A minibinder against a bacterial 2Fe-2S ferredoxin-type domain

The starting design was a 63-residue minibinder that rested two helices and their connecting loop against a bacterial 2Fe-2S ferredoxin-type domain-containing protein. Every structure and every effect on binding described here was computed, not measured.

Target sequence: MNTSVSITINGIAYERSIPIRMLLVDFIRYEAGLTGTHVGCTFEGACGACTVHLDGDAIKSCLVLAVQCDGRWITTVEGLAEGSELHPLQIAFNEHHALQCGYCTSGLLMTGVDLIEKDSELNEEKVRHGITGNLCRCAGYSNIVDAILSVARARTHEEEV

Starting binder sequence: PNLSEEEYEDLEFMIRMFLRGVENGIFKSPEEQAAHLRVFIKLFGLSEEELRALVAEIYARLQ

In silico complex, binder last:
């Protein structure tokens, strides 16, 4: 059975007739052509490579159906940059050598951005807890944690003004 | 509810995905859970009571 959906991804509306069983991750990759979102755990949600934002909240796109997102807003890793300016966390991942391969990076970026936006007092323990749903086999978690903390601390200083 | 075999199979798949999402803690509130379930009500022409009964039945089978 097919149905019509309208899903906004990174500010662009995608109107499609889709099978009702279609996963959000498959809509993102194949209907919108945005391949930065990955699946590494055979759709069980264990690795978090599929993490995107749904109306500002981090979710695992392999556990959500595209039809459940009709009329809603998705942000993927491609949408973190504004024009030519990378998100501060993308810069920090590079500076802290948190980028070994691209496969797990998109999910960790999306989780990290959500943590930073939702908690004004992040510390190492909170960050480590917040990323437990994102597996990375390519880089050590210490670099990822340091990158997230560096951005959280810089934002706190800016918000004092 | 009077669902065809194909409709029931589609709905069961969709409910299994929803329950996996609950298990993985992806829903931020009961209101979000309800919003996702209302999509199933709309797609299949169910009452809230009918959907709740089907979710409970499928949940029990997964135990």
């Amino acid at each position: 059975m097919n149905t019509s959906v309208s899903i906004t991804i990174n500010g662009i509306a995608y109107e499609r007739s889709i099978p009702i069983r279609m996963l959000l991750v498959d809509f993102i990759r194949y209907e919108a052509g945005l391949t930065g979102t990955h699946v590494g755990c055979t759709f069980e949600g264990a690795c978090g490579a599929c993490t995107v934002h749904l109306d500002g909240d981090a979710i695992k796109s392999c556990l959500v159906l595209a039809v459940q997102c009709d009329g809603r807003w998705i942000t993927t890793v491609e949408g973190l940059a504004e024009g030519s300016e990378l998100h501060p966390l993308q810069i920090a991942f590079n500076e802290h050598h948190a980028l070994q391969c691209g496969y797990c990076t998109s999910g960790l970026l999306m989780t990290g951005v959500d943590l930073i936006e939702k908690d004004s007092e992040l510390n190492e323990e909170k960050v480590r807890h917040g990323i437990t749903g994102n597996l990375c086999r390519c880089a050590g978690y210490s670099n990822i944690v340091d990158a997230i903390l560096s951005v959280a601390r810089a934002r706190t200083h800016e918000e004092e003004v | 509810p009077n669902l065809s075999e194909e409709e029931y199979e589609d709905l069961e798949f969709m409910i299994r995905m929803f329950l996996r999402g609950v298990e993985n803690g992806i829903f931020k509130s009961p209101e979000e859970q309800a919003a996702h379930l209302r999509v199933f009500i709309k797609l299949f022409g169910l009452s809230e009571e009918e959907l709740r009964a089907l979710v409970a039945e499928i949940y029990a089978r997964l135990q």

Helix 1 lay across target I20, R21, L63 and L65, with binder D10 forming a salt bridge to target R21. The loop touched target D57 and L63. Helix 2 covered target M1, T3, I20, L65, V67 and Q68, while binder E32 paired with target R72. Each step made substitutions in the running best, initially this design.

Step 1. F27Y in the binder's loop came with A35R in helix 2; neither old residue had a steady target contact. Honestly, the double mutant looked like an improvement in predicted binding, and it became the running best. Y27 grazed target L63 and Q68, while R35 formed a salt bridge with target D55 and lay against target R72 despite their like charges. Either substitution could have supplied the gain.

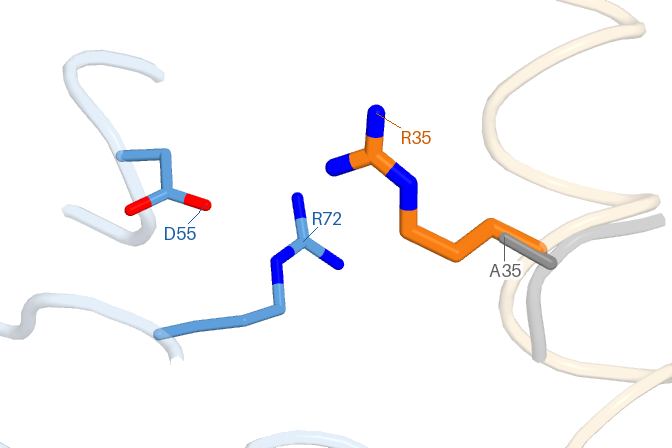
Binder A35R near target D55 and R72, with the old side chain gray, the new one orange and target residues blue. Only one of the repeated predictions is pictured each time, with dashes for its possible hydrogen bonds; the description keeps to bonds found in a majority of the models.

Step 2. Y27L was paired with L43S in helix 2, where leucine had packed against target T3 and V67. Set against the running best, the variant's predicted binding was far inferior. L27 had no steady contact, and S43 only brushed target M1 and I20. A small polar serine probably left hydrophobic surface uncovered, though the substitutions were not separated here.

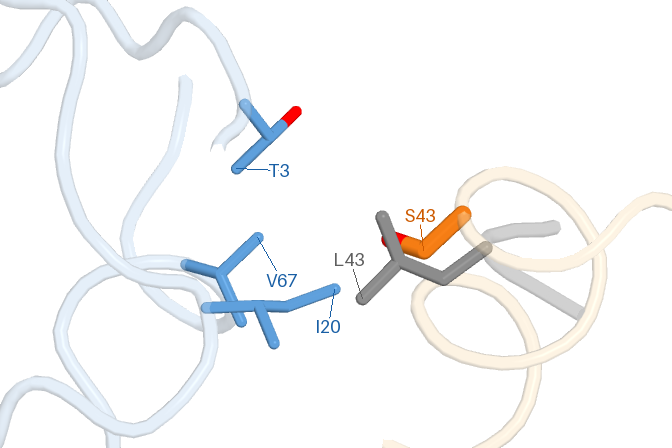
Binder L43S with target T3, I20 and V67.

Step 3. E9R and F44L altered both helices. E9 had made a backbone hydrogen bond to target R21, and F44 had covered target M1 and I20. With these engineered in, the target was predicted to find the binder a looser partner. R9 hardly touched target R21, and L44 kept only target M1. Charge repulsion, lost packing or both could have been responsible.

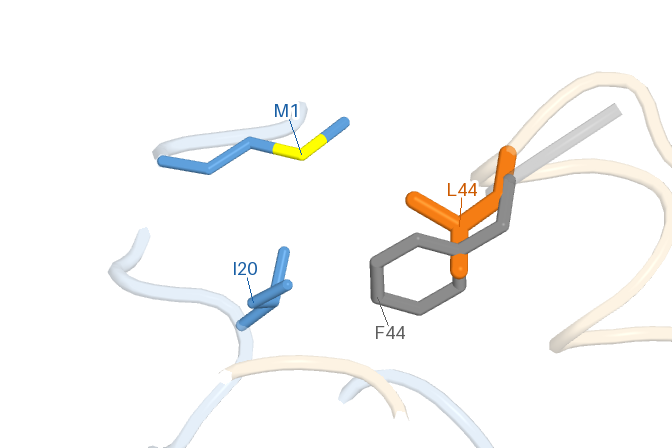
Binder F44L with target M1 and I20.

Step 4. I26F replaced a loop residue resting on target K60 and L63, and E32R reversed the charge paired with target R72. With the running best as the baseline, the pair sharply lowered predicted affinity. F26 moved onto target I59 and V64, and R32 formed a salt bridge with target D57. The new contacts apparently did not repay the lost ones.

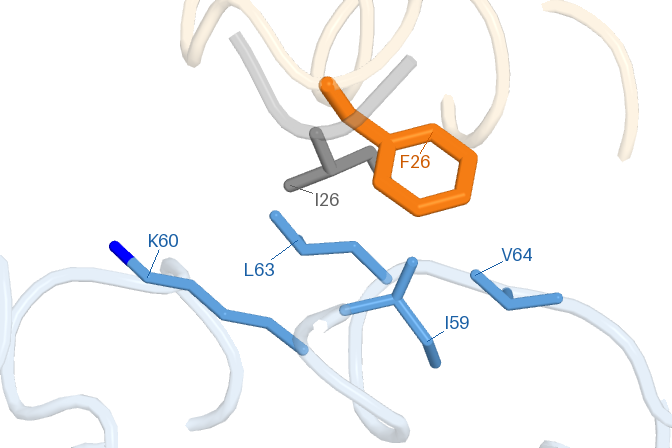
Binder I26F with target I59, K60, L63 and V64.

Step 5. M14F changed a helix 1 methionine lying on target I20 and L65. One would expect this variant to bind much more weakly than the running best. F14 kept both contacts and added target R21, but binder F40 lost target L65 and binder L43 lost target V67. The rigid ring probably displaced helix 2 where flexible methionine had fitted.

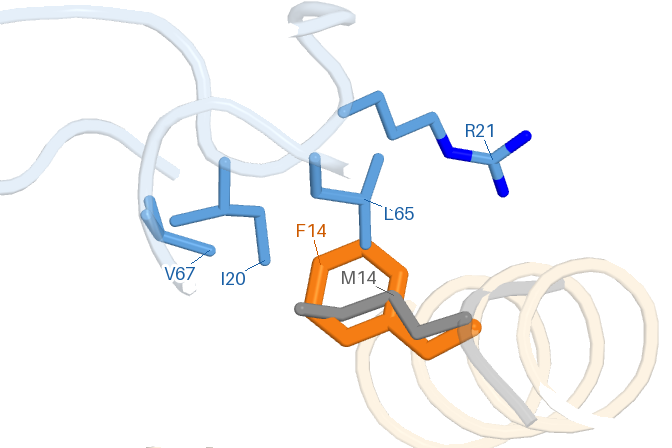
Binder M14F with target I20, R21, L65 and V67.

Step 6. I26F was tried alone, again removing the isoleucine on target K60 and L63. Honestly, the mutant looked like a long step backward in predicted binding. F26 touched only target K60, suggesting that the ring could not reproduce isoleucine's fit against target L63. This substitution alone could account for the loss in step 4.

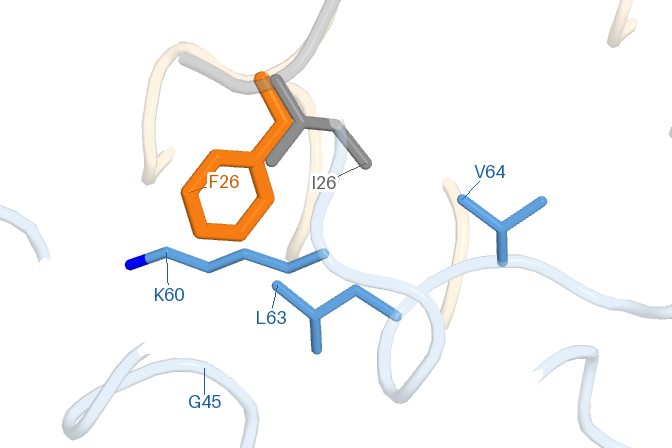
Binder I26F with target G45, K60, L63 and V64.

Step 7. F13Y added a hydroxyl to the helix 1 ring that lay against target R21. Set against the running best, the variant was indistinguishable in predicted binding and was not kept. Y13 made the same contact, so the ring probably did the work.

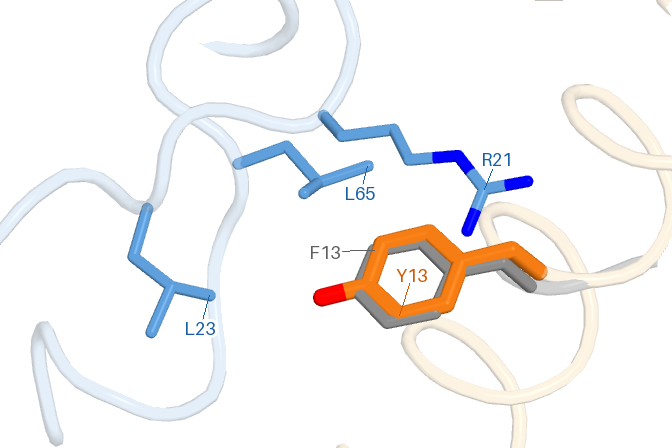
Binder F13Y with target R21, L23 and L65.

Step 8. F18A removed a helix 1 ring that only grazed target Q68. The target was predicted to find this binder a looser partner. A18 had no steady contact. So faint a lost contact explained little; the ring may instead have supported the binder's own packing.

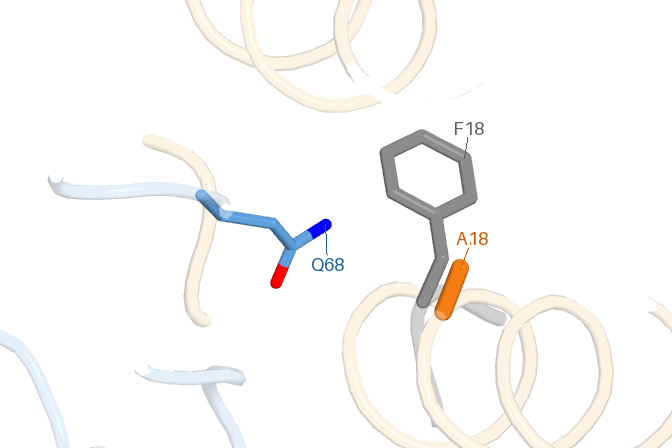
Binder F18A with target Q68.

Step 9. F13N removed the ring on target R21, and K28R changed a loop lysine touching target D57. Against the baseline of the running best, the pair lowered predicted affinity. N13 scarcely reached target R21. R28 kept target D57 and formed a salt bridge with target D114, but approached the positive target K118. Either the missing ring or that repulsion may have outweighed the new bridge.

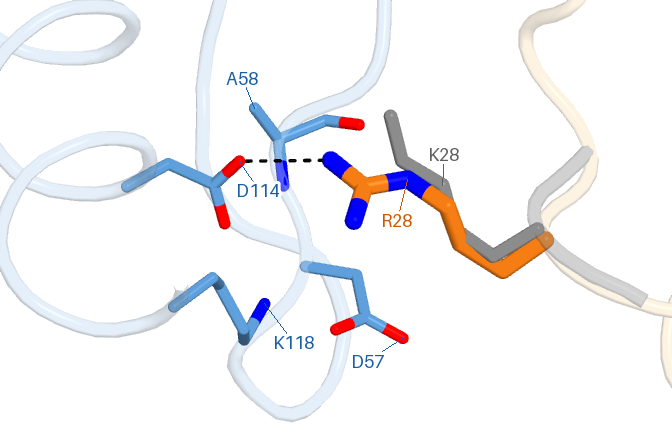
Binder K28R with target D57, A58, D114 and K118.

Step 10. F13L put an aliphatic side chain in place of the ring on target R21. One would expect this variant to bind more weakly than the running best. L13 still touched target R21, but binder E9 lost its backbone hydrogen bond there and binder F40 lost target L65. A flat aromatic face probably suited the arginine better than hydrophobicity alone.

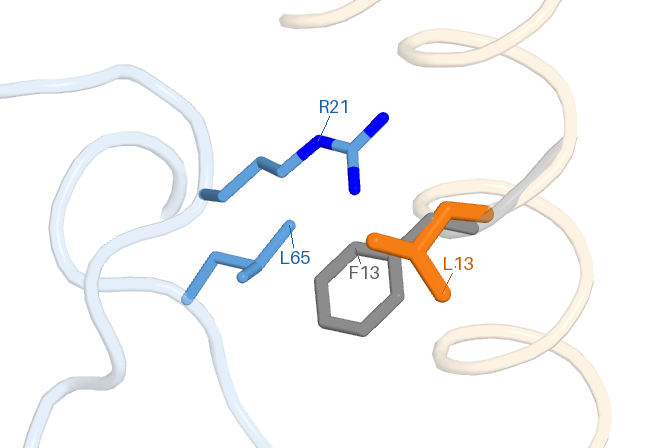
Binder F13L with target R21 and L65.

Step 11. D10N neutralized the aspartate that touched target I20 and paired with target R21. Honestly, the mutant looked like a wash in predicted binding, and D10 stayed. N10 kept the packing and replaced the salt bridge with a hydrogen bond, suggesting that a small polar partner sufficed.

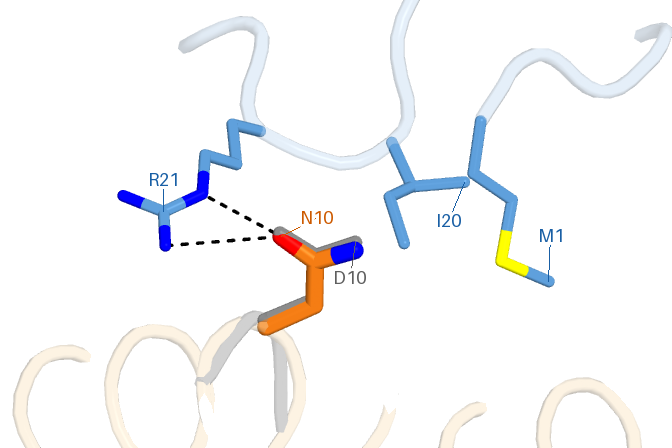
Binder D10N with target M1, I20 and R21.

Step 12. Y27L was tried alone, replacing the tyrosine that brushed target L63 and Q68. Set against the running best, its predicted binding was inferior. L27 had no steady contact, binder K28 left target D57, and binder H36 lost a hydrogen bond to target R72. Tyrosine may have positioned the loop and its neighbors. The larger loss in step 2 implied an additional cost from L43S.

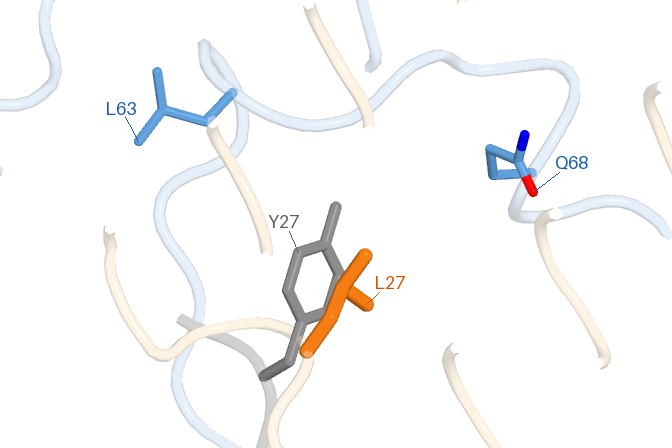
Binder Y27L with target L63 and Q68.

Step 13. M17D put a charge in helix 1 where methionine had covered target L63. With it engineered in, the target was predicted to find a looser partner. D17 touched target L65 instead, and binder F40 lost that leucine. Stripping water from a carboxylate beside hydrophobic residues was probably costly.

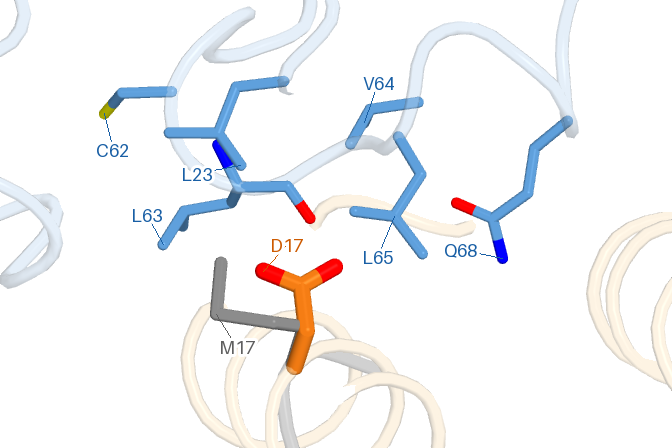
Binder M17D with target L23, C62, L63, V64, L65 and Q68.

Step 14. Y27I exchanged the tyrosine near target L63 and Q68 for a beta-branched residue. Relative to the running best, it lowered predicted affinity. I27 made no steady contact, and binder I26 and K28 lost target K60 and D57, respectively. Again, the ring appeared to help seat the loop.

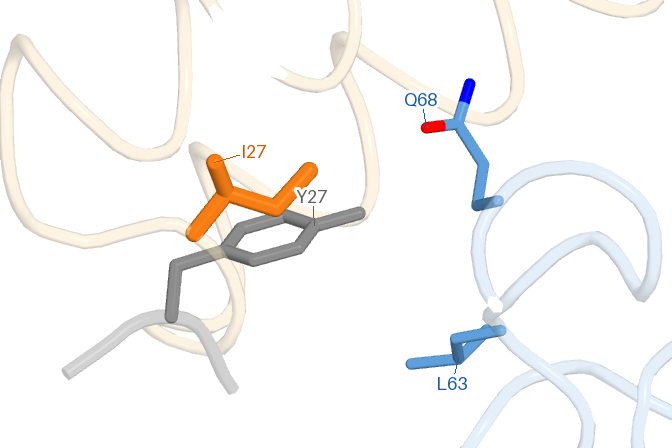
Binder Y27I with target L63 and Q68.

Step 15. H36T and L43W both changed helix 2. H36 had touched target Q68 and hydrogen-bonded to target R72; L43 had rested on target T3 and V67. One would expect this variant to bind far more weakly than the running best. T36 hydrogen-bonded to target Q68 but lost target R72, while W43 traded target V67 for I20. Shorter reach, excess bulk or both may have mattered.

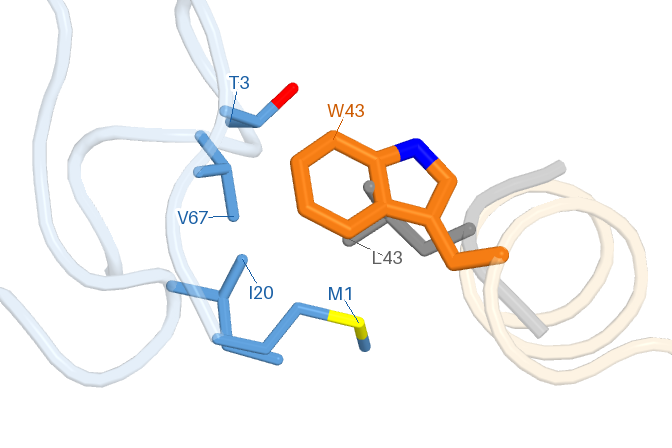
Binder L43W with target M1, T3, I20 and V67.

Step 16. F13S and Y27M removed two rings, one on target R21 and the other near target L63 and Q68. Honestly, the mutant looked like a step backward in predicted binding. S13 hydrogen-bonded to target R21, while M27 had no steady contact. The result fitted an aromatic preference at both positions without apportioning the loss.

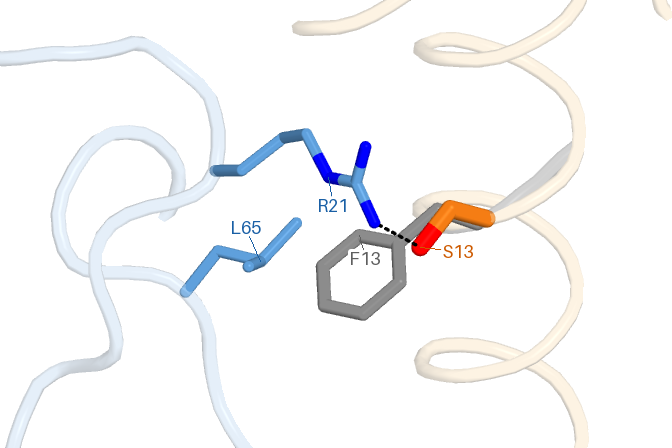
Binder F13S with target R21 and L65.

Step 17. E9S, at the backbone hydrogen bond to target R21, accompanied M14F, over target I20 and L65. Set against the running best, the variant's predicted binding was inferior. S9 kept that bond and added another to target R21, while F14 again coincided with lost helix 2 contacts. The loss was smaller than in step 5, so serine may have partly compensated.

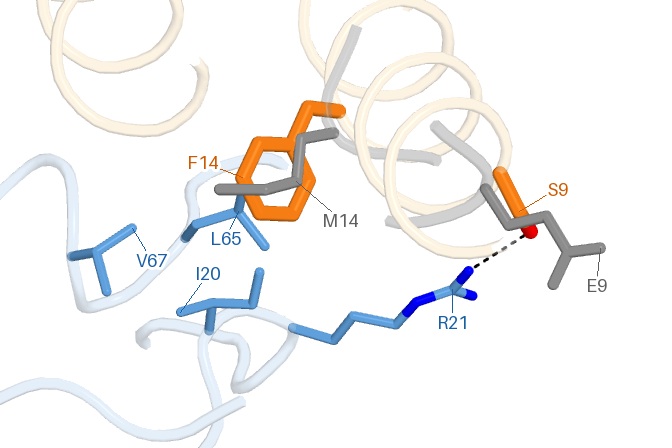
Binder M14F and E9S with target I20, R21, L65 and V67.

Step 18. E9I and D10W replaced both acidic residues engaging target R21; D10 had also touched target I20. The target was predicted to find this binder a much looser partner. I9 had no steady contact, and W10 spread over target M1, I20 and R21. Added hydrophobic packing apparently could not replace the arginine's polar partners.

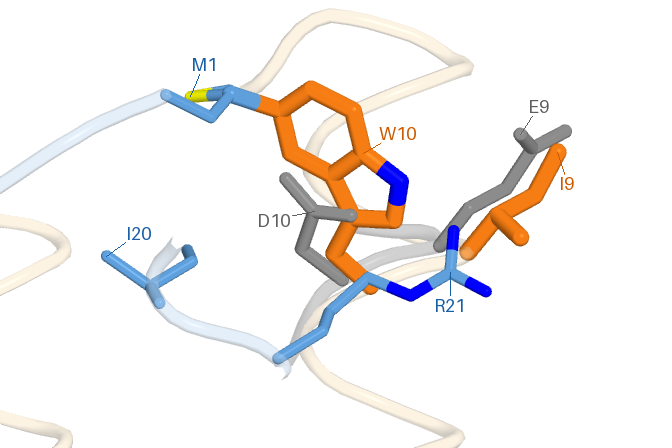
Binder D10W and E9I with target M1, I20 and R21.

Step 19. F18W enlarged the ring that grazed target Q68. With the running best as the baseline, it raised predicted affinity and was kept. W18 still only grazed target Q68, but binder I26 gained target I59, binder H36 gained a backbone hydrogen bond to target Q68, and binder V39 lost target V67. Considering F18A too, bulk here probably helped indirectly by bracing the binder.

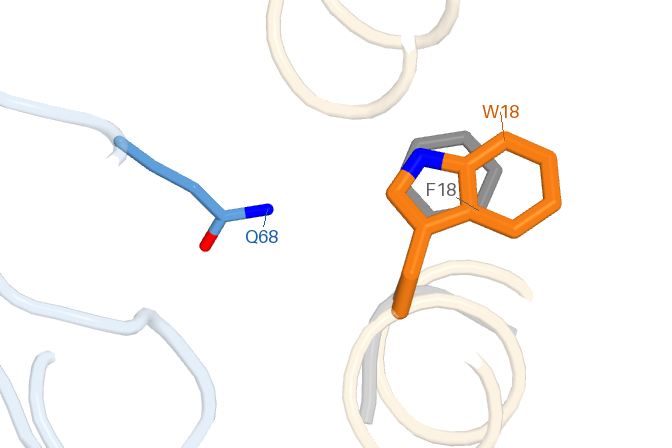
Binder F18W with target Q68.

The best design overall carried F18W, F27Y and A35R and was predicted to bind better than the start. In its confidently modelled interface, Y27 rested on target I59, and R35 still lay against target R72 but lacked the salt bridge to target D55.

Final binder sequence: PNLSEEEYEDLEFMIRMWLRGVENGIYKSPEEQARHLRVFIKLFGLSEEELRALVAEIYARLQ

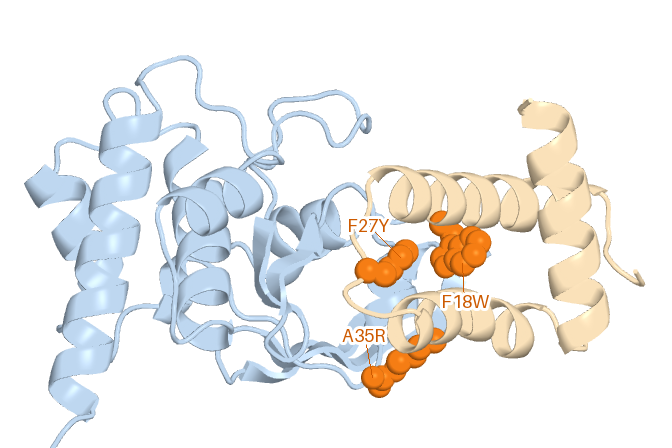
The final complex, with the target pale blue, the binder pale orange and side chains differing from the start as orange spheres.

The predictions favored close-fitting hydrophobic cover for target I20, L63, L65 and V67, supplied by binder M14, M17, I26, F40, L43 and F44. At target R21, they favored an aromatic ring at binder position 13 and a small polar residue, charged or neutral, at 10. Binder E32 and H36 partnered target R72, although neither was changed alone. Tryptophan at binder position 18 and tyrosine at 27 were favored despite limited direct contact. The predictions argued against phenylalanine at binder positions 14 and 26, aspartate at 17, aliphatic residues at 13 and 27, and alanine at 18. Less certainly, because they came from paired substitutions, they disfavored serine or tryptophan at 43 and hydrophobic residues at 9 and 10.